An aspartate sat at the heart of this site, on a target surface rich in acids, and the starting antibody reached it from both of its chains. The target was a phage tail assembly protein, possibly a single domain of it, and the binder was an antibody Fv made of a heavy and a light variable domain.

Target sequence: MSHQIQIYRSIPLQFPIKDGEGKDITELKIRRAKVADIKQMSNFKGTDADKEIYMLSLLTGLVPEDFDAMDIADYAKVQAALADMQKGK

Starting antibody: VH: EVKLEESGGGLVQPGRSMKLSCVASGFNQSVYYANWVRQSPEKGLEWIAQIKRLLWGFETYYSDSVKGRFTISRDDSKSSVYLQMKNLRSEDMGIYYCTWLLKYETNWGQGTSVTVSS VL: DVVMTQTPLSLPVSLGDQASISCRSSQSLVDSFGYNELHWYLQKPGQSPKLLIHRASNRASGVPDRFSGSGSGTDFTLKISRVEAEDLGVYFCSQNLQRPWTFGGGTKLELK

A model of the two together, with the target as the first chain:
């Protein structure tokens, strides 16, 4: 059994979203992507936007519907964070 | 208010070149995928090209009918997407729409007409 | 390429009629989330196409509830419960699950 320290980035949401129980989600924690995540995204049959959302759900632990409810300004921050982390940052 | 405005169409002779532009306003276009779709009486609606966003290195895709002749590009600082069309043929004639896609929603412009005639 | 076949090509109606338009795809349009990536557009004369229905059954913003979409897999239907004059035009189905995006040939909804 492998024990690894999860490295993640916290992204505050300017416009909180509600989870399925009505509780506010005010920040995301996004972990670094691994080759296994890319492989799962590649096997996903969907539109380009849905493949991206599926990968983000794997990295954040949120469900795709949470991203559907997200303000575009916050979604842009999530995209930027992922792009930055893919460069090793 | 969301607005998409295509320009650059008109009359062009076969074999010549033309560049279309589309300016977006009223939304943050940088998080959208951009596309060109054309419409002609003979072929109906045809998807032509797509350019992804910065996250994916602005990767591009083309229909087989235009691959090698058309180039899609974008400039997010100008909220714009472009279609450079080279070696135009009569079958390229039609109305060209830019479309911007985020998740499941698609915004369409009003179109710009391209007439290819001797 | 995914071939999209619409029927009928022309649908003459009287105002107040129910209208039904069929779209068939050559491949399943079901994605890994279980959604059908089949969309309906209306193009009114002199205008660009406007989204009516996304993912087979979800009305776009501002679309009246007399429009409904149904179907799954390869067979889809758009219904208009009571046709109004503003509904006249050409209806297209489309898929964006697989590049190239492909469209049906259109159905012209017109007065008898």
């Amino acid at each position: 059994m492998s024990h690894q320290i999860q490295i993640y980035r916290s992204i505050p949401l300017q416009f909180p979203i509600k989870d399925g129980e009505g509780k506010d989600i005010t920040e995301l924690k996004i972990r670094r992507a691994k080759v296994a995540d890319i492989k799962q995204m590649s096997n996903f049959k969907g539109t380009d936007a849905d493949k991206e959302i599926y990968m983000l759900s794997l990295l954040t632990g949120l469900v795709p519907e949470d991203f559907d409810a997200m303000d575009i300004a916050d979604y842009a921050k999530v995209q930027a964070a992922l792009a930055d982390m893919q460069k090793g940052k | 208010e969301v607005k998409l405005e295509e320009s650059g169409g008109g009359l062009v002779q076969p074999g010549r070149s033309m560049k279309l532009s589309c300016v977006a306003s009223g939304f943050n276009q940088s998080v959208y995928y951009a596309n060109w779709v054309r419409q002609s009486p003979e072929k109906g609606l045809e998807w032509i090209a797509q350019i992804k966003r910065l996250l994916w290195g602005f990767e591009t895709y083309y229909s087989d009918s235009v691959k090698g002749r058309f180039t899609i590009s974008r400039d997010d600082s100008k909220s714009s997407v472009y279609l450079q069309m080279k070696n135009l043929r009569s079958e390229d004639m039609g109305i060209y729409y830019c479309t911007w896609l985020l998740k499941y929603e698609t915004n369409w412009g009003q179109g710009t007409s391209v007439t290819v005639s001797s | 390429d995914v071939v999209m076949t619409q029927t009928p090509l022309s649908l003459p109606v009287s105002l107040g009629d129910q209208a039904s338009i069929s779209c068939r795809s050559s491949q399943s349009l079901v994605d890994s989330f279980g959604y059908n990536e089949l969309h309906w557009y209306l193009q009114k004369p002199g205008q660009s196409p406007k989204l009516l229905i996304h993912r087979a059954s979800n009305r776009a913003s501002g679309v009246p509830d007399r429009f409904s979409g149904s179907g799954s897999g390869t067979d889809f239907t758009l219904k208009i419960s009571r046709v109004e004059a503003e509904d006249l035009g050409v209806y297209f189905c489309s898929q964006n699950l697989q590049r190239p995006w492909t469209f049906g040939g259109g159905t012209k909804l017109e007065l008898k």

Binder residues carry the prefix H: or L: for their chain, target residues carry none, and numbering runs sequentially along each chain. The structures were computed, and so were the verdicts: better or worse binding here meant a better or worse interface score on a predicted structure, with nothing measured.

The aspartate was D48. In the starting model H:Y33 packed against it, while H:K52 and L:R99 formed salt bridges with it. Nearby, L:R55 paired with D50 and H:R53 with E52. H:W56 lay over M41 and E52, H:V31 over A76 and Q79, and L:F33 filled a pocket lined by F44, D50, Y54 and P64. Around K45 the surface turned basic, and there L:S32 and L:L97 made contact. Each mutant below was built on the current lead, the best design so far.

The first mutant carried one swap, D to S at position L:31, in the first light-chain loop. The old aspartate sat close to D50, acid facing acid. The swap was predicted to be beneficial, and the mutant became the current lead. The new serine made slight contact with K45 and G46. Relief from the repulsion near D50 is the likely reason.

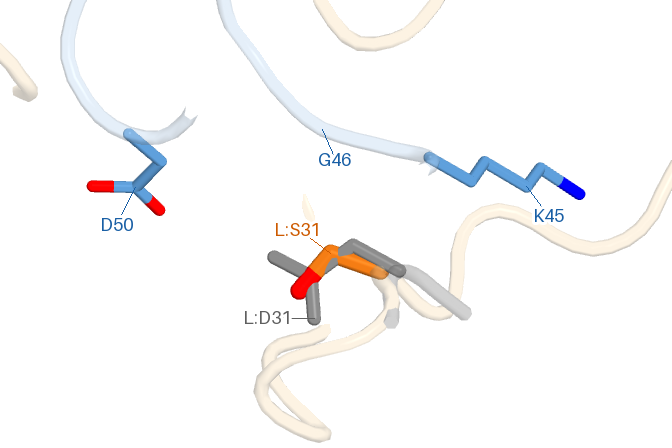
L:D31S, with the old side chain in gray, the new one in orange and target residues K45, G46 and D50 in blue. Each close-up shows one of several predicted models, with close polar atoms joined by dashes; only those that persist from model to model count as bonds in the text.

The next mutant paired W to H at position H:56, in the second heavy-chain loop, with S to Y at position L:31. H:W56 packed on E52 and M55; L:S31 lightly touched K45 and G46. Together the swaps were predicted to be strongly deleterious, so the lead stayed. The model no longer placed the antibody with confidence, so new contacts could not be read. Loss of the broad aromatic surface at H:56 may have contributed, though the pair was never separated.

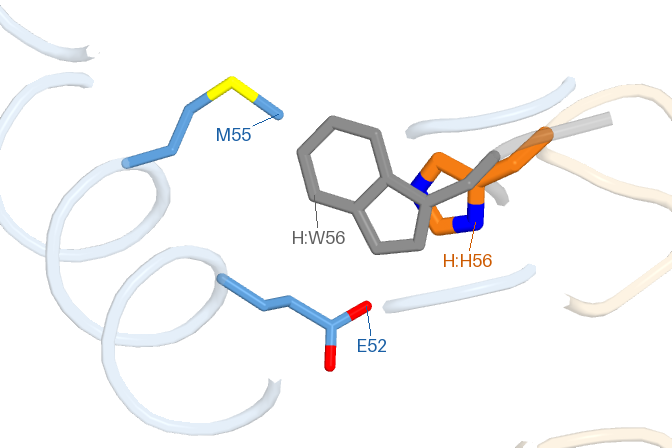
H:W56H laid onto the earlier design's pose, with target residues E52 and M55.

Another double mutant combined Y to N at position H:33, in the first heavy-chain loop, with Y to E at position L:35, in the first light-chain loop. H:Y33 packed on D48 and hydrogen-bonded to its backbone; L:Y35 lightly touched D50 and D68. A large deleterious effect was predicted, and the lead was kept. Again the binding pose was unreliable. A new glutamate near two target acids would be expected to repel them, but the share owed to each swap is unknown.

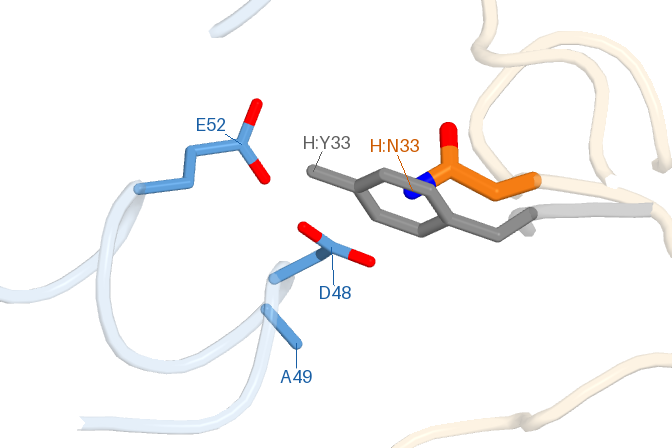
H:Y33N laid onto the earlier design's pose, with target residues D48, A49 and E52.

Position H:33 was then changed from Y to I, together with R to D at position L:55, in the second light-chain loop. The tyrosine had the D48 contacts just described, and L:R55 held a salt bridge with D50. This mutant was predicted to be neutral and was not carried forward. H:I33 still packed on D48, while L:D55 had no steady contact. Retained packing at H:33 may have helped offset the lost salt bridge, as may small shifts elsewhere in the heavy chain.

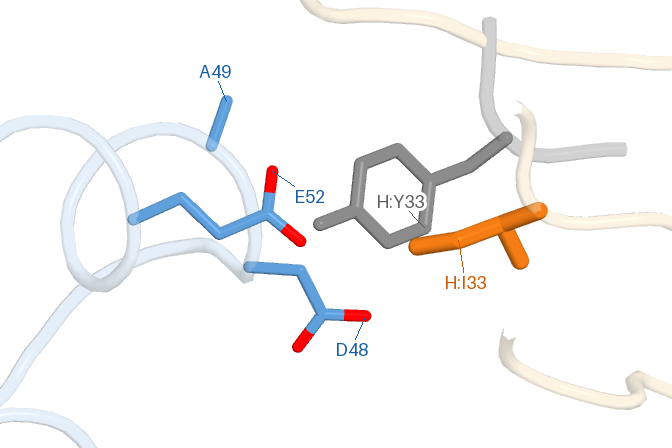
H:Y33I, with target residues D48, A49 and E52.

Next came G to F at position H:57, in the second heavy-chain loop, with S to D at position L:32, in the first light-chain loop. H:G57 had no steady contact. L:S32 packed on F44 and bonded to the backbone of K45 through both its own backbone and its side chain. The pair was predicted to be strongly beneficial and became the current lead. H:F57 only grazed Q86; L:D32 kept the earlier bonds and also packed on K45. An acid beside a lysine is a favorable match of charge, but the gain belonged to the pair.

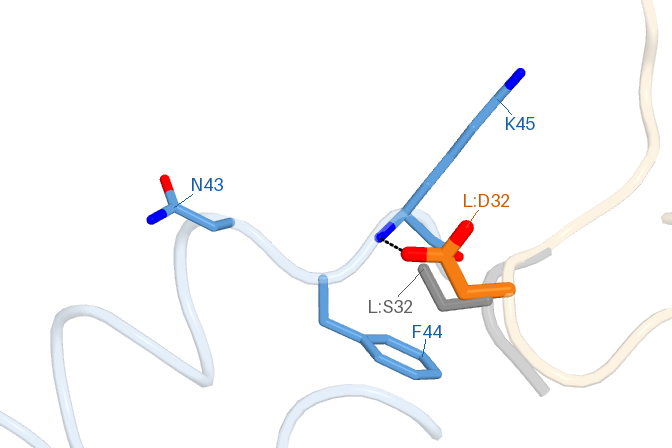
L:S32D, with target residues N43, F44 and K45.

The following mutant joined R to T at position H:53, in the second heavy-chain loop, with R to K at position L:99, in the third light-chain loop. H:R53 formed a salt bridge with E52 and packed on Q79; L:R99 formed one with D48. Beneficial was the prediction, and this mutant took over as the current lead. H:T53 touched E52 and Q79 lightly, L:K99 kept the D48 salt bridge, and the backbone of H:V31 gained a hydrogen bond to Q79. The contacts do not clearly explain the gain, since a salt bridge was lost.

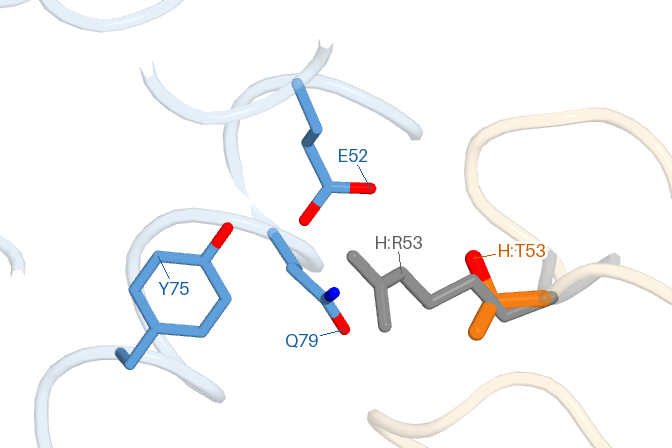
H:R53T, with target residues E52, Y75 and Q79.

Two more loop positions changed together: T to N at H:53 and L to E at L:97, in the third light-chain loop. H:T53 had its light contacts with E52 and Q79, and L:L97 packed on K45 and G46. The mutant was predicted to be neutral, leaving the lead in place. H:N53 touched the same residues, and L:E97 kept its packing and added a salt bridge with K45. Elsewhere, H:K103 lost its salt bridge with D68, which may have balanced that gain.

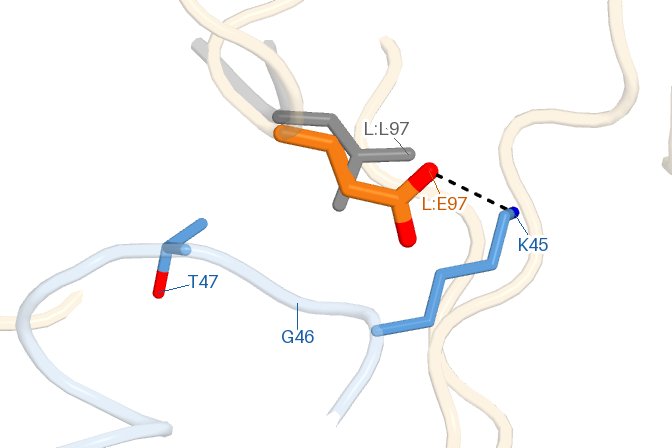
L:L97E, with target residues K45, G46 and T47.

In the first heavy-chain loop, N to G at position H:28 was combined with Y to V at position H:33. H:N28 lightly touched I72 and A76; H:Y33 packed on D48 and, in this lead, hydrogen-bonded to E52. The pair was predicted to be deleterious, and the lead stood. H:G28 had no steady contact and H:V33 made only slight ones with D48 and E52. Losing side-chain surface at both positions is a plausible cause.

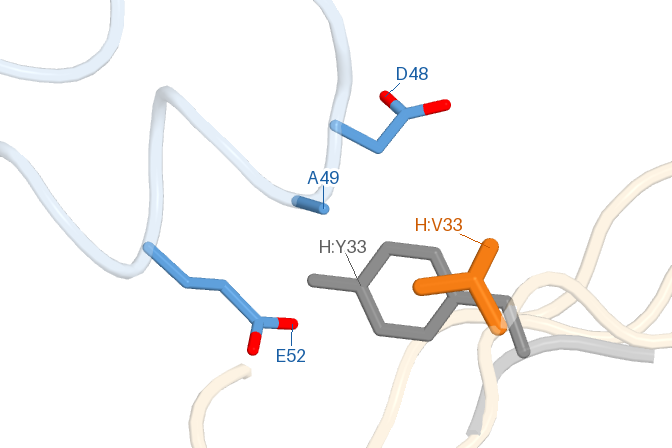
H:Y33V, with target residues D48, A49 and E52.

A single swap followed in the third heavy-chain loop, L to N at position H:102. The leucine made slight contact with I72. The change was predicted to be neutral, and the lead was retained. H:N102 had no steady contact with the target, so there was probably little to lose here.

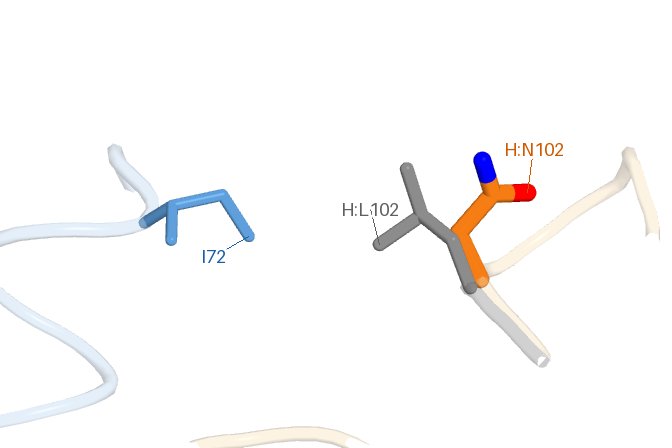
H:L102N, with target residue I72.

Position H:56 returned with W to F, alongside W to K at position L:101, in the third light-chain loop. H:W56 packed on M41, E52 and M55 and hydrogen-bonded to E52; L:W101 lightly touched D48. Together they were predicted to be deleterious, and the lead did not change. H:F56 still packed on M41 and E52 but lost M55 and the hydrogen bond, as phenylalanine has no polar group to offer. L:K101 found no steady contact, and its part in the drop remained open.

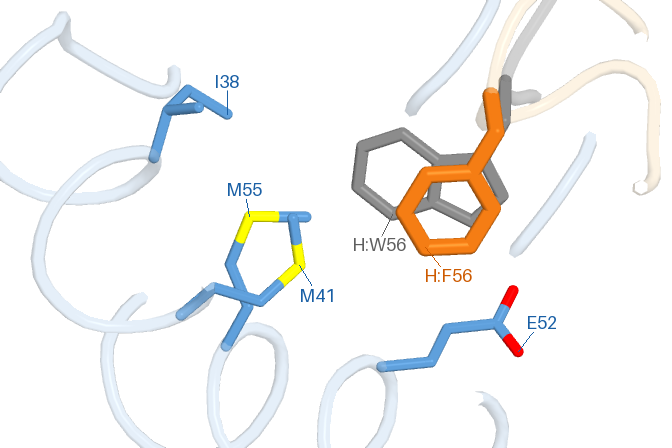
H:W56F, with target residues I38, M41, E52 and M55.

Then K was changed to R at position H:103, in the third heavy-chain loop. The lysine held a salt bridge with D68. A neutral effect was predicted, so the lead carried on. H:R103 bridged both D50 and D68 and packed on D68. The positive charge was preserved, which fits the small effect, and the extra contact brought no predicted gain.

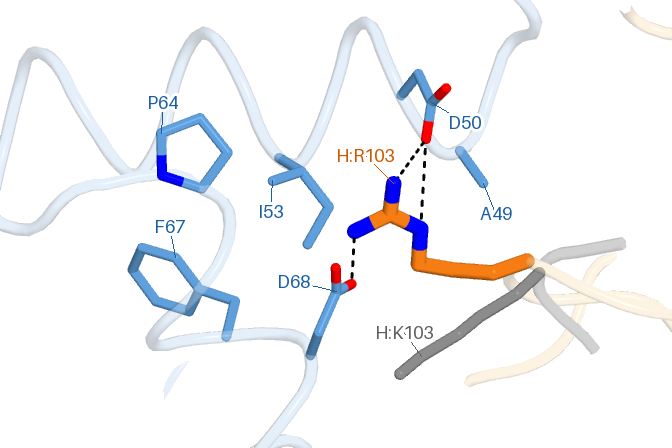
H:K103R, with target residues A49, D50, I53, P64, F67 and D68.

Another mutant combined S to T at position H:30, in the first heavy-chain loop, with Y to F at position H:104, in the third. H:S30 lightly touched Q79, and H:Y104 had no steady contact. The two swaps were predicted to be neutral, with the lead unchanged. Both positions behaved as before, as expected of modest changes at the margin of the interface.

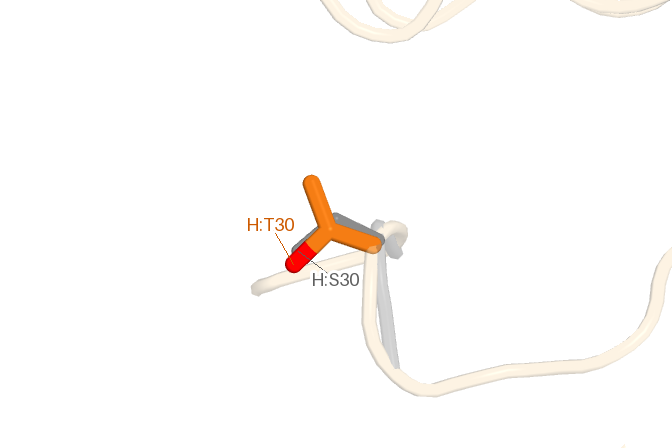
H:S30T, with no target residue close enough to be drawn.

E to D at position H:105, also in the third heavy-chain loop, was tried alone. The glutamate had no steady target contact. Its replacement was predicted to be neutral and was not adopted. The aspartate made no steady contact either, and the charge was the same.

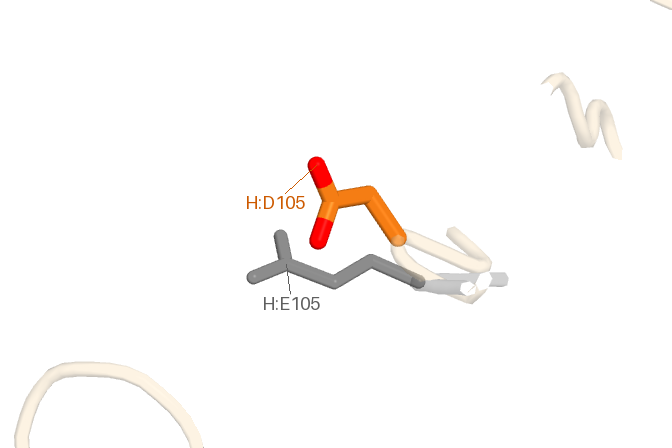
H:E105D, with no target residue close enough to be drawn.

Y to V at position H:33 came back, this time with N to L at position H:28. The old contacts were those of the current lead: H:Y33 with D48 and E52, H:N28 lightly with I72 and A76. This pair was predicted to be neutral, and the lead held. H:V33 lost steady contact altogether, yet H:L28 kept its light touch and H:V31 packed on I72. Set against the earlier glycine pairing, the result suggests that a side chain at H:28 mattered when valine stood at H:33.

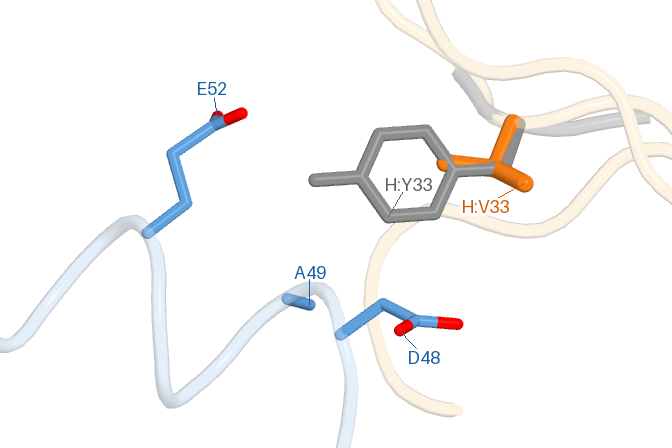
H:Y33V, with target residues D48, A49 and E52.

At position L:35, Y to H was tested alone. The tyrosine lightly touched D50 and D68. Neutral was again the prediction, and the lead remained. L:H35 kept only a slight contact with D50, while H:K103 now formed a salt bridge with D50. The small original contact probably left little at stake.

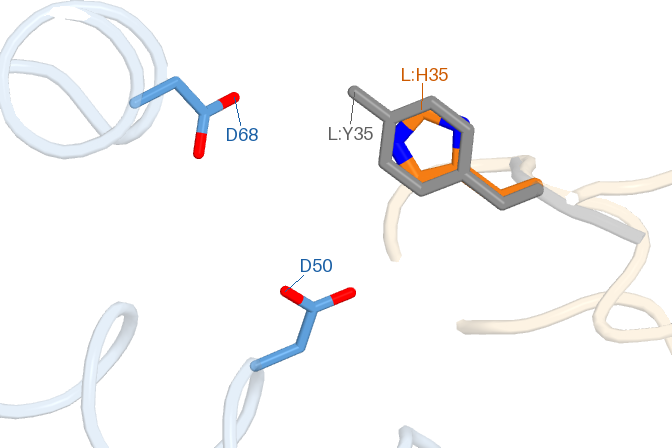
L:Y35H, with target residues D50 and D68.

The next pair was K to M at position H:103 and S to D at position L:31. H:K103 formed its salt bridge with D68, and L:S31 lightly touched K45 and G46. The mutant was predicted to be deleterious and was set aside. H:M103 packed on I53 and Y75 without the salt bridge, and L:D31 again sat close to D50. Both changes worsened the charge match with an acidic surface, though their shares cannot be divided.

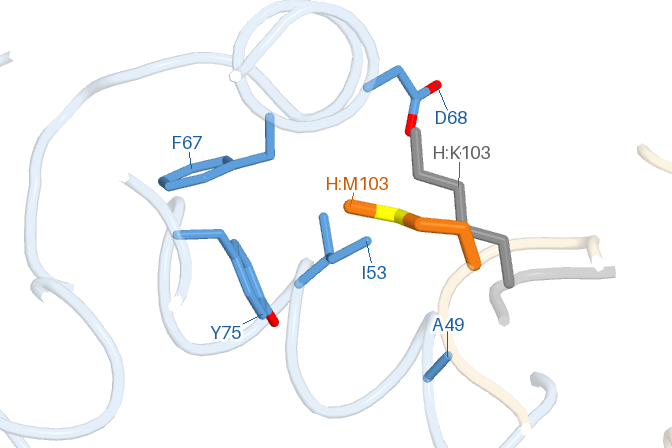
H:K103M, with target residues A49, I53, F67, D68 and Y75.

Q to E at position H:50, in the second heavy-chain loop, was a single swap. The glutamine hydrogen-bonded to D48. The change was predicted to be neutral, so the current lead stayed. H:E50 lost that bond and placed a like charge near D48. A penalty might have been expected; L:F33 gained packing on I53, but whether this compensated is uncertain.

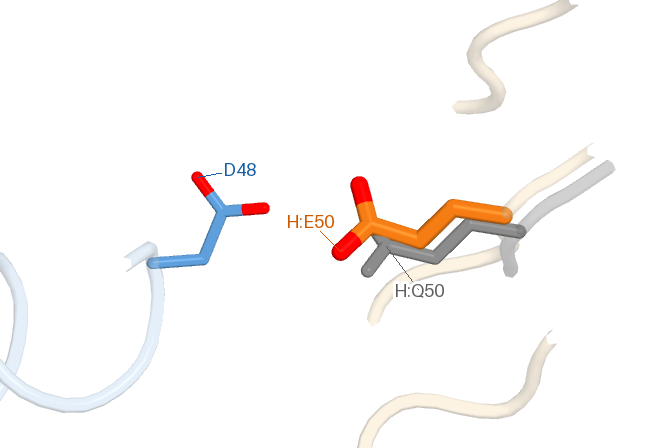
H:Q50E, with target residue D48.

V to R at position H:31, in the first heavy-chain loop, was joined by D to E at position L:32. H:V31 packed on A76 and Q79, with a backbone hydrogen bond to Q79. L:D32 packed on F44 and K45 and bonded to the backbone of K45 through both backbone and side chain. The pair was predicted to be strongly deleterious, and the lead was kept. H:R31 lost its packing on A76, and L:E32 lost its side-chain bond while keeping the rest. A large charged group suits a small apolar neighbor such as A76 poorly, but either swap could have done the damage.

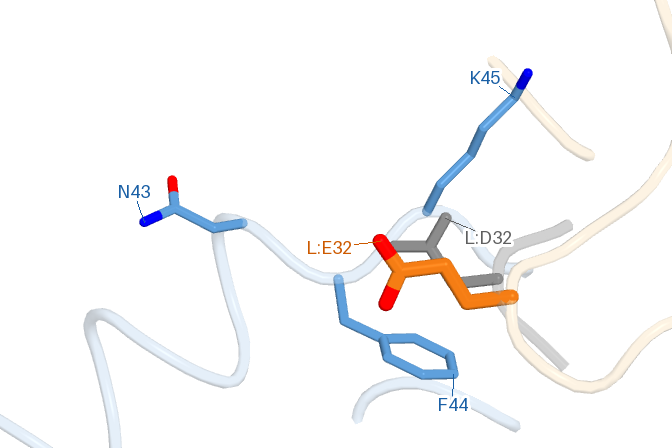
L:D32E, with target residues N43, F44 and K45.

The overall best design was therefore the lead set by the H:R53T and L:R99K pair. It also carried L:D31S, H:G57F and L:S32D, and was predicted to bind far better than the start.

Final antibody: VH: EVKLEESGGGLVQPGRSMKLSCVASGFNQSVYYANWVRQSPEKGLEWIAQIKTLLWFFETYYSDSVKGRFTISRDDSKSSVYLQMKNLRSEDMGIYYCTWLLKYETNWGQGTSVTVSS VL: DVVMTQTPLSLPVSLGDQASISCRSSQSLVSDFGYNELHWYLQKPGQSPKLLIHRASNRASGVPDRFSGSGSGTDFTLKISRVEAEDLGVYFCSQNLQKPWTFGGGTKLELK

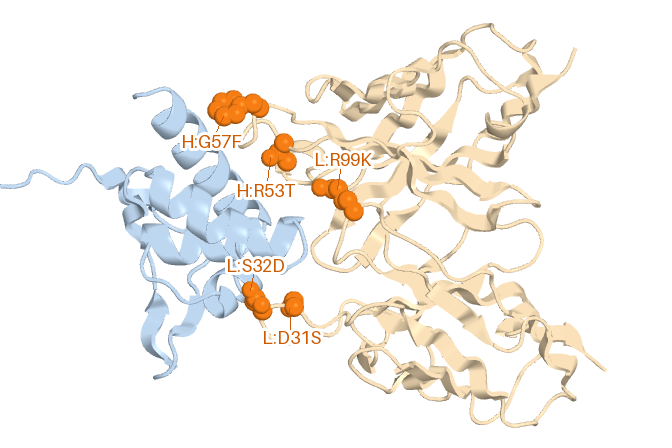
The whole final complex, with the target in pale blue, the binder in pale orange and the side chains that differ from the start as orange spheres.

What did this target want from a binder? The predictions favored basic side chains facing its acids. L:99 kept a salt bridge with D48 as either arginine or lysine, and H:K52 made another, though it was never varied. At H:103 lysine and arginine ranked alike, while methionine did worse in company with an acid at L:31. Not every salt bridge was essential: the ones from H:R53 and L:R55 were lost in mutants that held level or improved.

Apolar and aromatic surface mattered too. Tryptophan was favored at H:56, where histidine and phenylalanine both accompanied losses, each alongside a second swap. Valine was favored at H:31 beside A76 and Q79, with the same doubt about arginine. L:F33 filled its pocket throughout and was not tested. H:33 tolerated isoleucine and, with leucine at H:28, valine; asparagine appeared only in a poor pair.

Near K45, aspartate at L:32 was part of the strongest gain, and glutamate there was part of a heavy loss. At L:31 a small neutral serine was favored, and the clearest warning concerned aspartate, whose removal alone helped. The lesson to carry away was to match charge locally: bases toward D48 and D68, an acid beside K45, and no new acid crowding D50 from L:31. Swaps at the rim, such as those at H:30, H:102, H:104 and H:105, were predicted to change little.